Biochemist: The starting design is a nanobody against an HTH iclR-type domain-containing protein from Actinomycetes.

The target sequence is: MAGNSASPGQSVSGRLLAVLDCFDVAHPALTLTEITTRADLSLSTARRLIGELVAWGGLERLPDGRHFRIGIRLWRVGSQH

The nanobody, numbered sequentially along its chain, is: QVQLVESGGGLVQAGGSLRLSCAASGSISDIVAMGWYRQAPGKQRELVAVISSAGLTLYADSVEGRSTISSDNAKNTVYLQLSSLKPEDTAVYYCNARKLDDSDDVDIDDYWGQGTQVTVSS

Backbone model:
Amino acid sequence: MAGNSASPGQSVSGRLLAVLDCFDVAHPALTLTEITTRADLSLSTARRLIGELVAWGGLERLPDGRHFRIGIRLWRVGSQH
Amino acid sequence: QVQLVESGGGLVQAGGSLRLSCAASGSISDIVAMGWYRQAPGKQRELVAVISSAGLTLYADSVEGRSTISSDNAKNTVYLQLSSLKPEDTAVYYCNARKLDDSDDVDIDDYWGQGTQVTVSS
Repeated sequence: MAGNSASPGQSVSGRLLAVLDCFDVAHPALTLTEITTRADLSLSTARRLIGELVAWGGLERLPDGRHFRIGIRLWRVGSQH
Repeated sequence: QVQLVESGGGLVQAGGSLRLSCAASGSISDIVAMGWYRQAPGKQRELVAVISSAGLTLYADSVEGRSTISSDNAKNTVYLQLSSLKPEDTAVYYCNARKLDDSDDVDIDDYWGQGTQVTVSS
């Protein structure tokens, strides 16, 4: 359950999870701006966190160049679509 | 802007182990992840493992359980330990670094090393 943020300056792991929590069934793809708003982050912070997640494979940029979605690498590779 | 120097490749018997190293230099402060990809003859380059600057790791299924990616931030170096090697692991292994550019967007520049050959004999 959420709610036990104990440390000033919130850990990088906690902020990475906050970015991922922006995505749900109703919002499967979000822009940088939408993520900053939903996660309550500065642009520079969100930019770096999204970059971490994209580089790791937790998020991926869609072909339109503007939206991100949860990355395929978080799902089992054996699934075909 | 980012230079990547790989080492540790070579010829090894099946069942053996290797440790690949990749040292990054240059403009490295905005690197957000480093990793290893490999390409066998006639195949596409594929992910082997990635480690983010925050320490998150991801492994390809083909090497999960047989590989460990780690970093030494003091040396700006990433390691890939491969064990229980199979002939199917024969490939050129490339180090990759992903760096945020200077834009106001999430644009990531990829940097690649020259590659190091790993050959696993049966």

How does it sit?

Structural biologist: Nothing here has been made or measured; all structures and outcomes are predictions. The binder meets a largely helical surface. In CDR1, Asp30 pairs with target Arg48, and Val32 rests on target Gly51 and Glu52. CDR2 hydrogen-bonds to target Glu52 and Trp56. In CDR3, Asp101, Asp105 and Asp107 form salt bridges with target Arg47 or Arg61, while Leu100, Val106 and Ile108 supply nonpolar contact.

Biochemist: The first step swaps binder residues in CDR3: Asp101Tyr/Asp107Glu. What happens?

Structural biologist: It is predicted to be tolerated, and the start remains the running best. Tyr101 keeps the backbone hydrogen bond to target Arg47 but loses the salt bridge, and Glu107 only grazes target Arg61. New contact between Ile108 and target Ala55 may partly compensate.

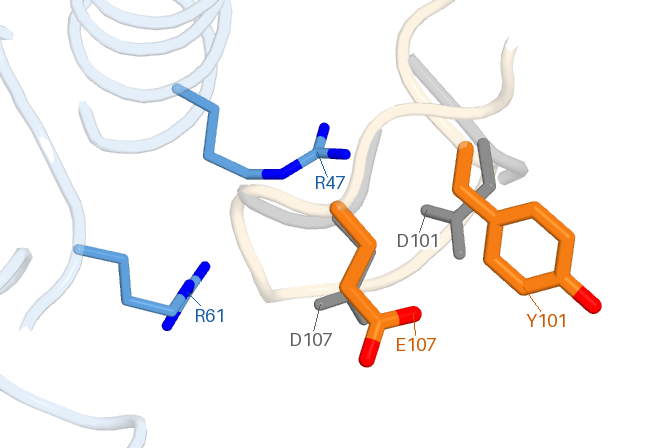
Asp101Tyr/Asp107Glu beside target Arg47 and Arg61, with old side chains gray, new ones orange and target residues blue. In every panel, a dashed line is a polar contact in that particular model; some don't hold up in repeat predictions, and the text doesn't count them.

Biochemist: What about Ser53Arg/Leu58Arg in CDR2?

Structural biologist: Predicted affinity rises sharply, making this the running best. Position 53 still hydrogen-bonds to target Glu52, now through backbone. Leu58 lay against target Arg73; Arg58 instead hydrogen-bonds to the backbone of target Trp56. That bond may outweigh the repulsion from Arg73, though neither swap is isolated.

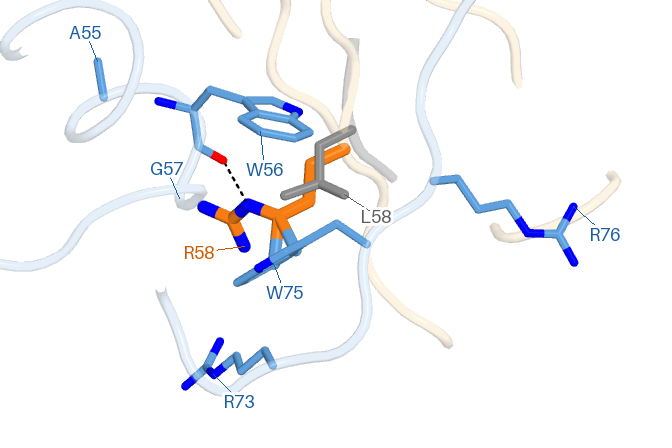
Leu58Arg with target Trp56, Gly57, Arg73 and Arg76.

Biochemist: With those arginines carried forward, what does Val32Pro/Thr57Ala do?

Structural biologist: It brings a large predicted loss, with no dependable placement of the binder. Val32 covered target Gly51 and Glu52, and Thr57 made a backbone hydrogen bond to target Trp56. Proline may distort CDR1.

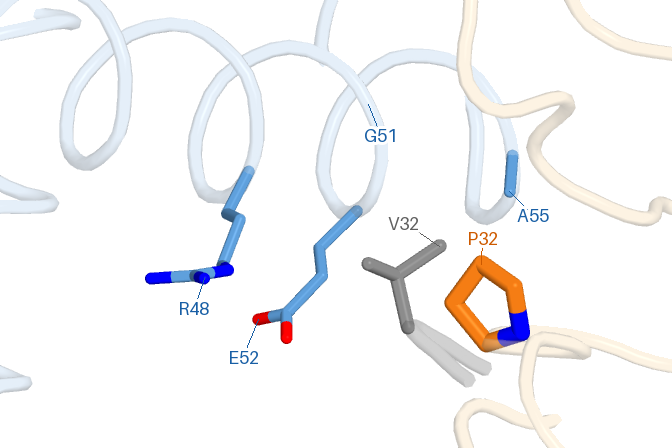
Val32Pro near target Gly51 and Glu52.

Biochemist: And Val50Thr/Asp104Phe?

Structural biologist: The calculation strongly disfavors it. Val50 only brushed target Ala55 and Trp56, and Asp104 was similarly peripheral near target Leu43 and Arg47. Their replacements add little, and Arg53 loses its bond to target Glu52. These small changes don't explain so large a drop.

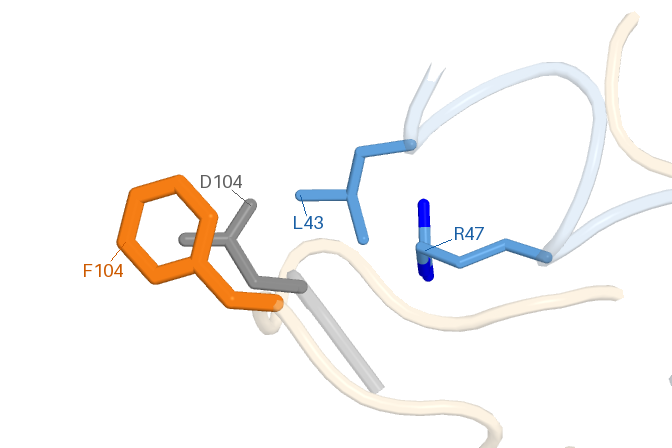
Asp104Phe near target Leu43 and Arg47.

Biochemist: How does Val32Lys/Asp105Tyr fare?

Structural biologist: It is predicted to be very damaging, and the binding mode becomes uncertain. Lysine may be too long and polar for Val32's seat on target Gly51 and Glu52. Tyrosine also removes the charge that paired Asp105 with target Arg61.

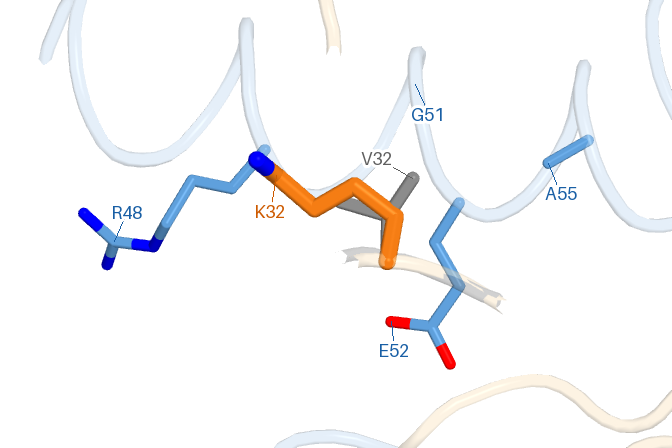
Val32Lys, overlaid on the earlier pose, near target Gly51 and Glu52.

Biochemist: Arg53Glu/Asp104Gly includes a charge reversal. What follows?

Structural biologist: Predicted affinity is about level, so the running best stays. Glu53 keeps the backbone bond to target Glu52 and gains a salt bridge with target Arg48, but sits near Glu52's like charge. Gly104 remains peripheral, while Asp101's salt bridge and Ser103's bond to target Arg47 disappear. Position 53 apparently need not be positive.

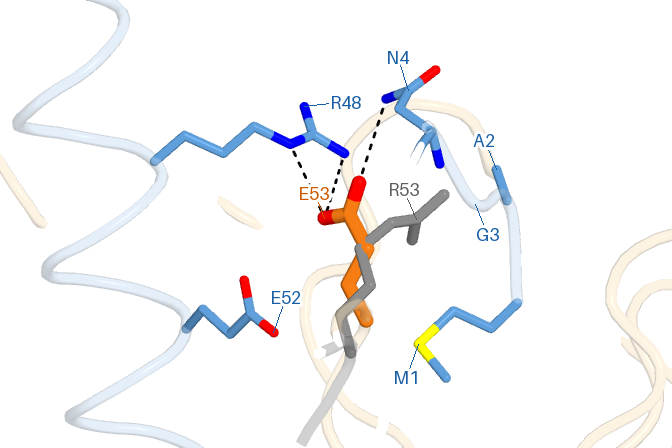
Arg53Glu with target Arg48 and Glu52.

Biochemist: What comes of Leu100Glu/Asp101Phe?

Structural biologist: A steep predicted loss, without a reliable pose. Leu100 lay against target Arg47 and Arg48, and Asp101 paired with Arg47. An acid might seem suited to those arginines, but their long stems also offer nonpolar surface, which leucine probably uses.

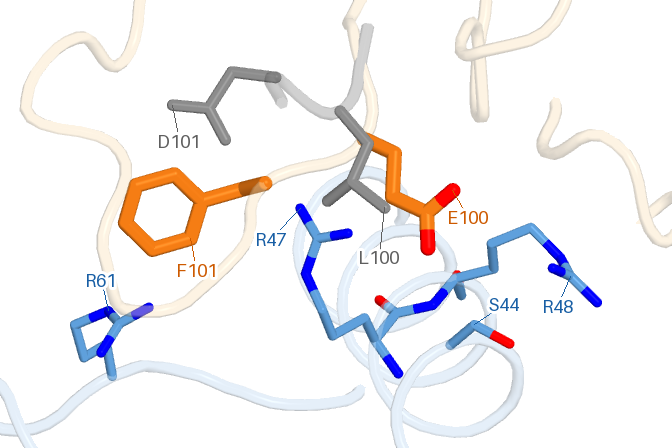
Leu100Glu/Asp101Phe, overlaid on the earlier pose, near target Arg47 and Arg48.

Biochemist: And Gly55Ala/Leu100Arg?

Structural biologist: Predicted affinity falls heavily, and the binder finds no convincing position. Arginine would put positive charge where Leu100 met target Arg47 and Arg48. Gly55 hardly reached target Glu52, but its flexibility may matter to the CDR2 turn.

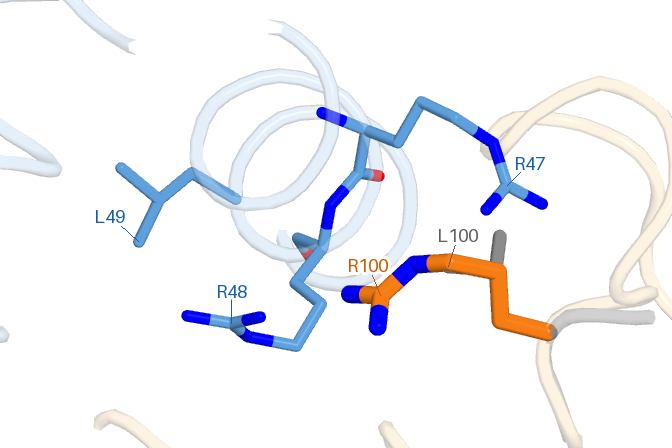
Leu100Arg, overlaid on the earlier pose, near target Arg47 and Arg48.

Biochemist: What does Asp101Glu/Asp105Ser do?

Structural biologist: It is predicted to be harmful. The backbone bonds to target Arg47 survive, but position 101 loses its salt bridge to Arg47, and position 105 its bridge to target Arg61. Asp107 picks up Arg61, while Val106 leaves target Leu32. Keeping an acid at 101 does not ensure the pairing, perhaps because length matters.

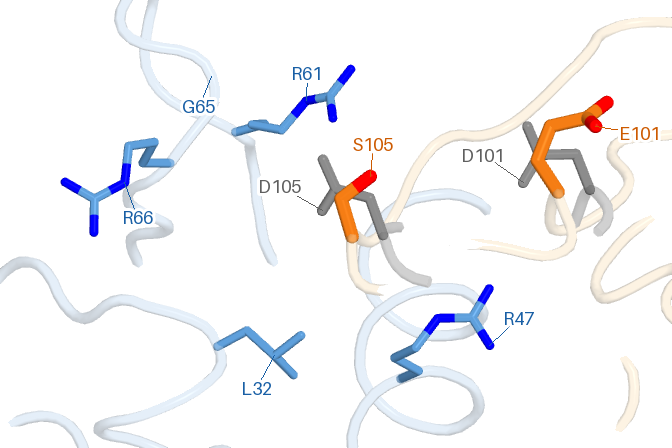
Asp101Glu/Asp105Ser near target Arg47 and Arg61.

Biochemist: Next is Asp105Trp/Ile108Leu.

Structural biologist: That is predicted to be harmless, though it is not carried forward. Trp105 keeps the backbone bond to target Arg47 and leans on target Arg66, while Asp107 takes over the salt bridge to target Arg61. Position 108 shifts from target Gly51 and Val54 to Val54 and Ala55.

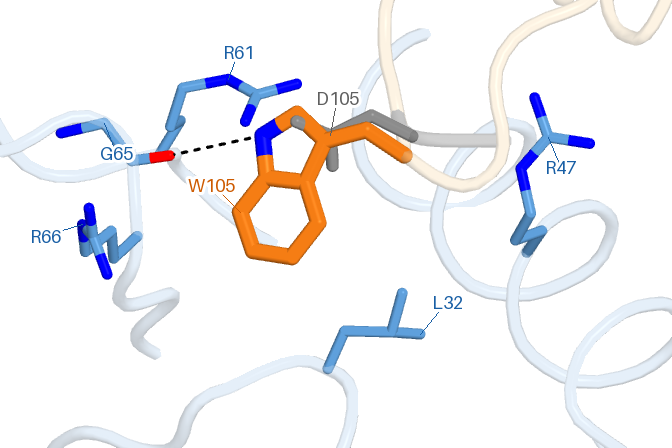
Asp105Trp with target Arg47, Arg61 and Arg66.

Biochemist: How about Leu100Phe/Ser103Gly?

Structural biologist: It is heavily disfavored by the calculation, which yields no trustworthy pose. A rigid ring may not fit Leu100's place against target Arg47 and Arg48. Glycine could also loosen the loop where Ser103 made a backbone bond to Arg47.

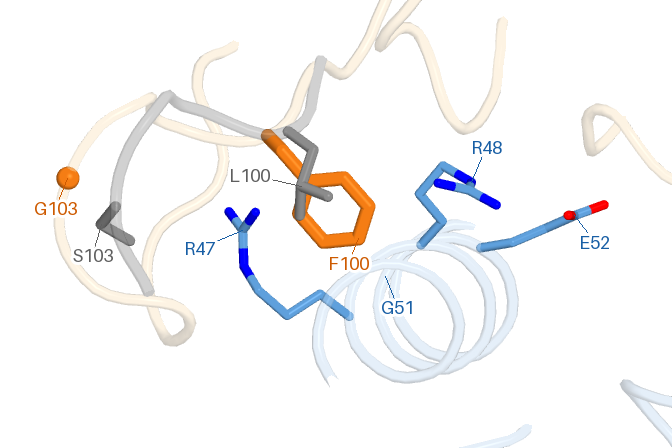
Leu100Phe/Ser103Gly, overlaid on the earlier pose, near target Arg47 and Arg48.

Biochemist: And Asp105Thr/Val106Phe?

Structural biologist: The predicted loss is large, and the binder's placement is unresolved. Val106 nestled among target Leu32, Arg47, Ile50 and Phe68, where phenylalanine may be too bulky. Threonine also lacks Asp105's charge for target Arg61, although the variant with tryptophan there coped.

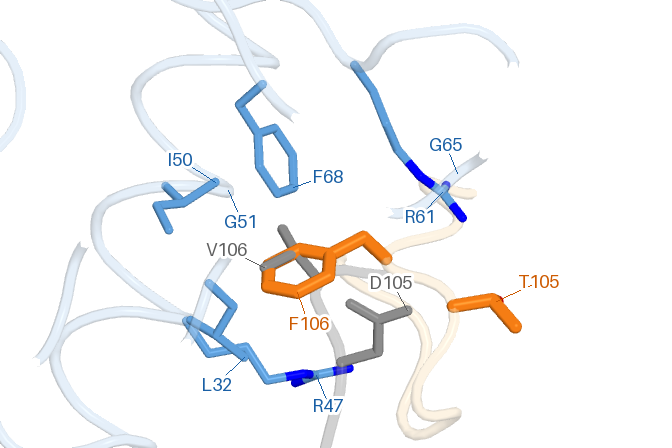
Asp105Thr/Val106Phe near target Leu32, Ile50, Arg61 and Phe68.

Biochemist: What happens with Leu100Ile/Asp101Thr?

Structural biologist: Predicted affinity falls. Ile100 still touches target Arg47 but no longer target Arg48, and Thr101 keeps the backbone bond to Arg47 without the salt bridge. Isoleucine branches closer to the backbone than leucine, which may limit its reach.

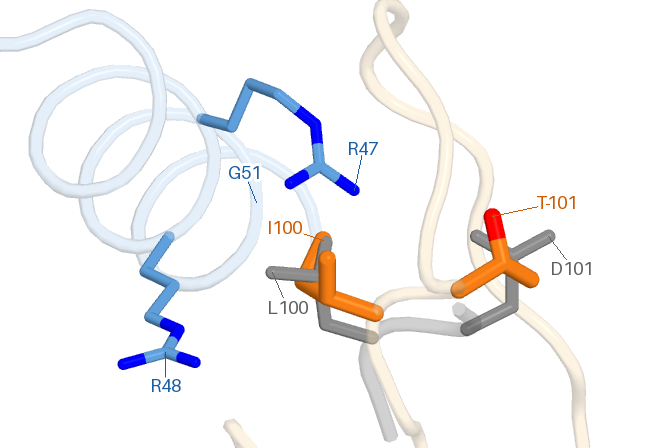
Leu100Ile/Asp101Thr beside target Arg47 and Arg48.

Biochemist: And Ala54Ser/Ile108Leu?

Structural biologist: This is predicted to be advantageous and becomes the running best. Ser54 keeps alanine's backbone bond to target Glu52 and adds a side-chain hydrogen bond to it. Leu108 trades target Gly51 for Ala55 while keeping Val54. Asp107 pairs with target Arg61, and Arg53 lets go of Glu52. The hydroxyl is a plausible contributor, but the swaps come together.

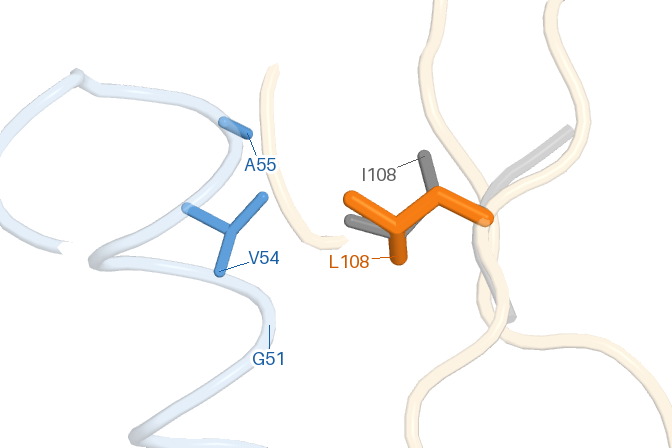
Ile108Leu with target Gly51, Val54 and Ala55.

Biochemist: From that design, what does Leu56Phe/Leu108Val do?

Structural biologist: It is predicted to be severely damaging. Phe56 keeps leucine's contact with target Trp56 and adds target Leu16. However, Val108 has no stable hold where Leu108 met target Val54 and Ala55, and Arg98 also leaves Ala55. Valine is probably too short.

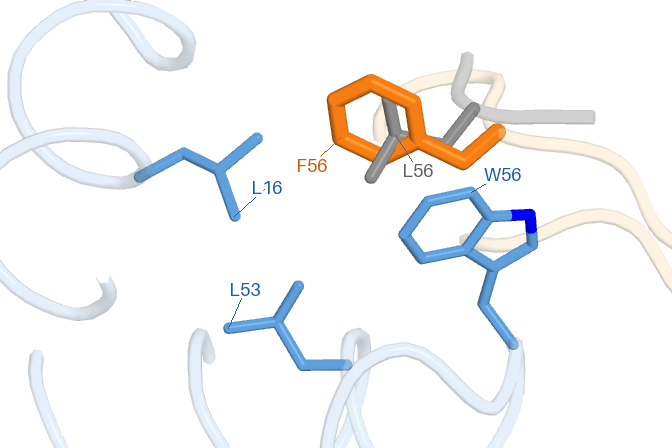
Leu56Phe with target Leu16, Leu53 and Trp56.

Biochemist: What about Ser52Thr/Asp105Arg?

Structural biologist: The calculation finds it about neutral, leaving the running best unchanged. Thr52 retains serine's hydrogen bond to target Glu52 and also touches target Trp56. Arg105 gives up aspartate's links to target Arg47 and Arg61 for backbone bonds with Arg61 and target Gly65, despite the nearby like charge. Asp30 and Asp101 lose their salt bridges, so gains and losses may cancel.

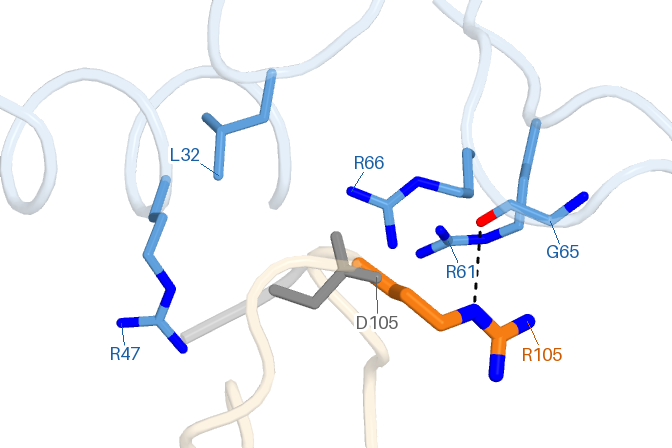
Asp105Arg with target Arg47, Arg61 and Gly65.

Biochemist: Arg58Leu/Leu108Ile restores the starting residues at those positions. What results?

Structural biologist: Predicted affinity drops steeply. Leu58 returns to target Arg73, giving up the bond to target Trp56's backbone. Ile108 moves from target Ala55 back to Gly51, and Asp30 loses target Arg48. This suggests that Arg58, Leu108 or both matter.

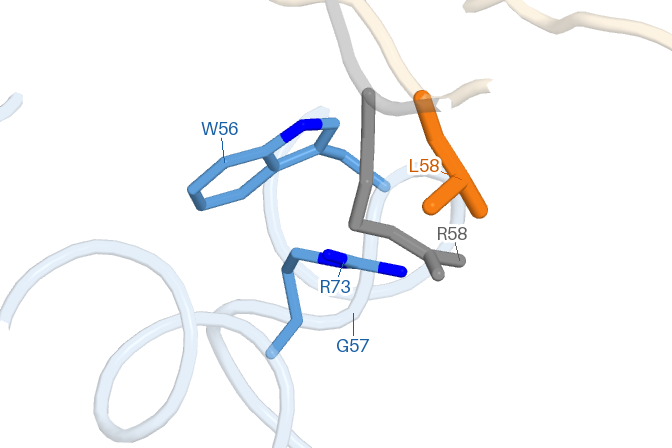
Arg58Leu with target Trp56, Gly57 and Arg73.

Biochemist: And Arg58Glu/Val106Glu?

Structural biologist: It is strongly disfavored by the calculation. Glu58 forms a salt bridge with target Arg73 but lacks the bond to target Trp56. Glu106 retains target Leu32 and Phe68 while losing Arg47, Ile50 and the backbone bond to Arg61. Asp101 and Asp105 lose their salt bridges too. Placing charge in that nonpolar pocket is probably costly.

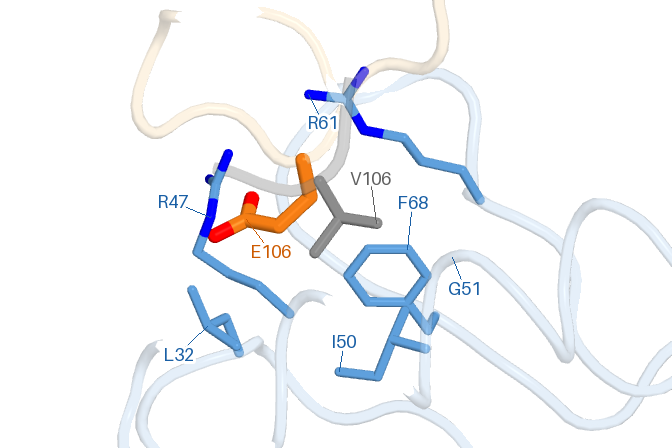
Val106Glu among target Leu32, Arg47, Ile50 and Phe68.

Biochemist: Which design comes out best overall?

Structural biologist: The one carrying Ser53Arg/Ala54Ser/Leu58Arg/Ile108Leu. It shows a large predicted gain over the start, with moderate confidence in its interface.

Its sequence is: QVQLVESGGGLVQAGGSLRLSCAASGSISDIVAMGWYRQAPGKQRELVAVISRSGLTRYADSVEGRSTISSDNAKNTVYLQLSSLKPEDTAVYYCNARKLDDSDDVDLDDYWGQGTQVTVSS

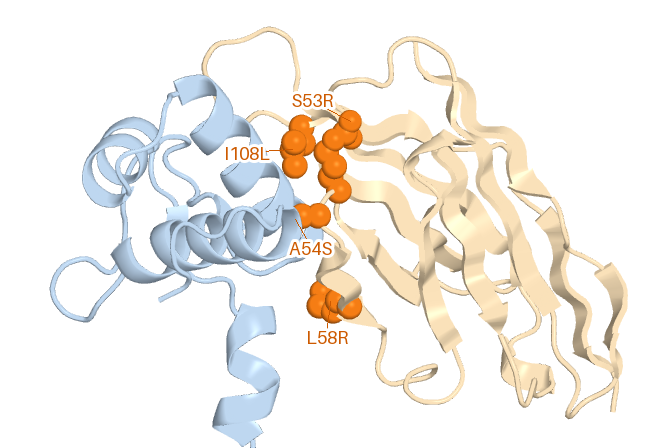
The final complex, with the target pale blue, the binder pale orange and side chains that differ from the start as orange spheres.

Biochemist: So what does this target want from a binder?

Structural biologist: The predictions favor well-fitted aliphatic side chains: Val32 over target Gly51 and Glu52, Leu100 against target Arg47 and Arg48, Val106 in the pocket by target Ile50 and Phe68, and Leu108 on target Val54 and Ala55. In CDR2 they favor hydrogen-bond donors: hydroxyls at 52 and 54 for target Glu52, and Arg58 for the backbone of target Trp56. Aspartates at 30, 101, 105 and 107 suit the target's arginines, though individual salt bridges can be spared, and binder positions 53 and 105 can accept either charge.

Since the swaps are paired, the cautions are inferences: avoid proline or lysine at 32, charged or aromatic residues at 100 and 106, and a shorter side chain at 108. A new salt bridge is not enough to improve predicted binding when these close fits are lost.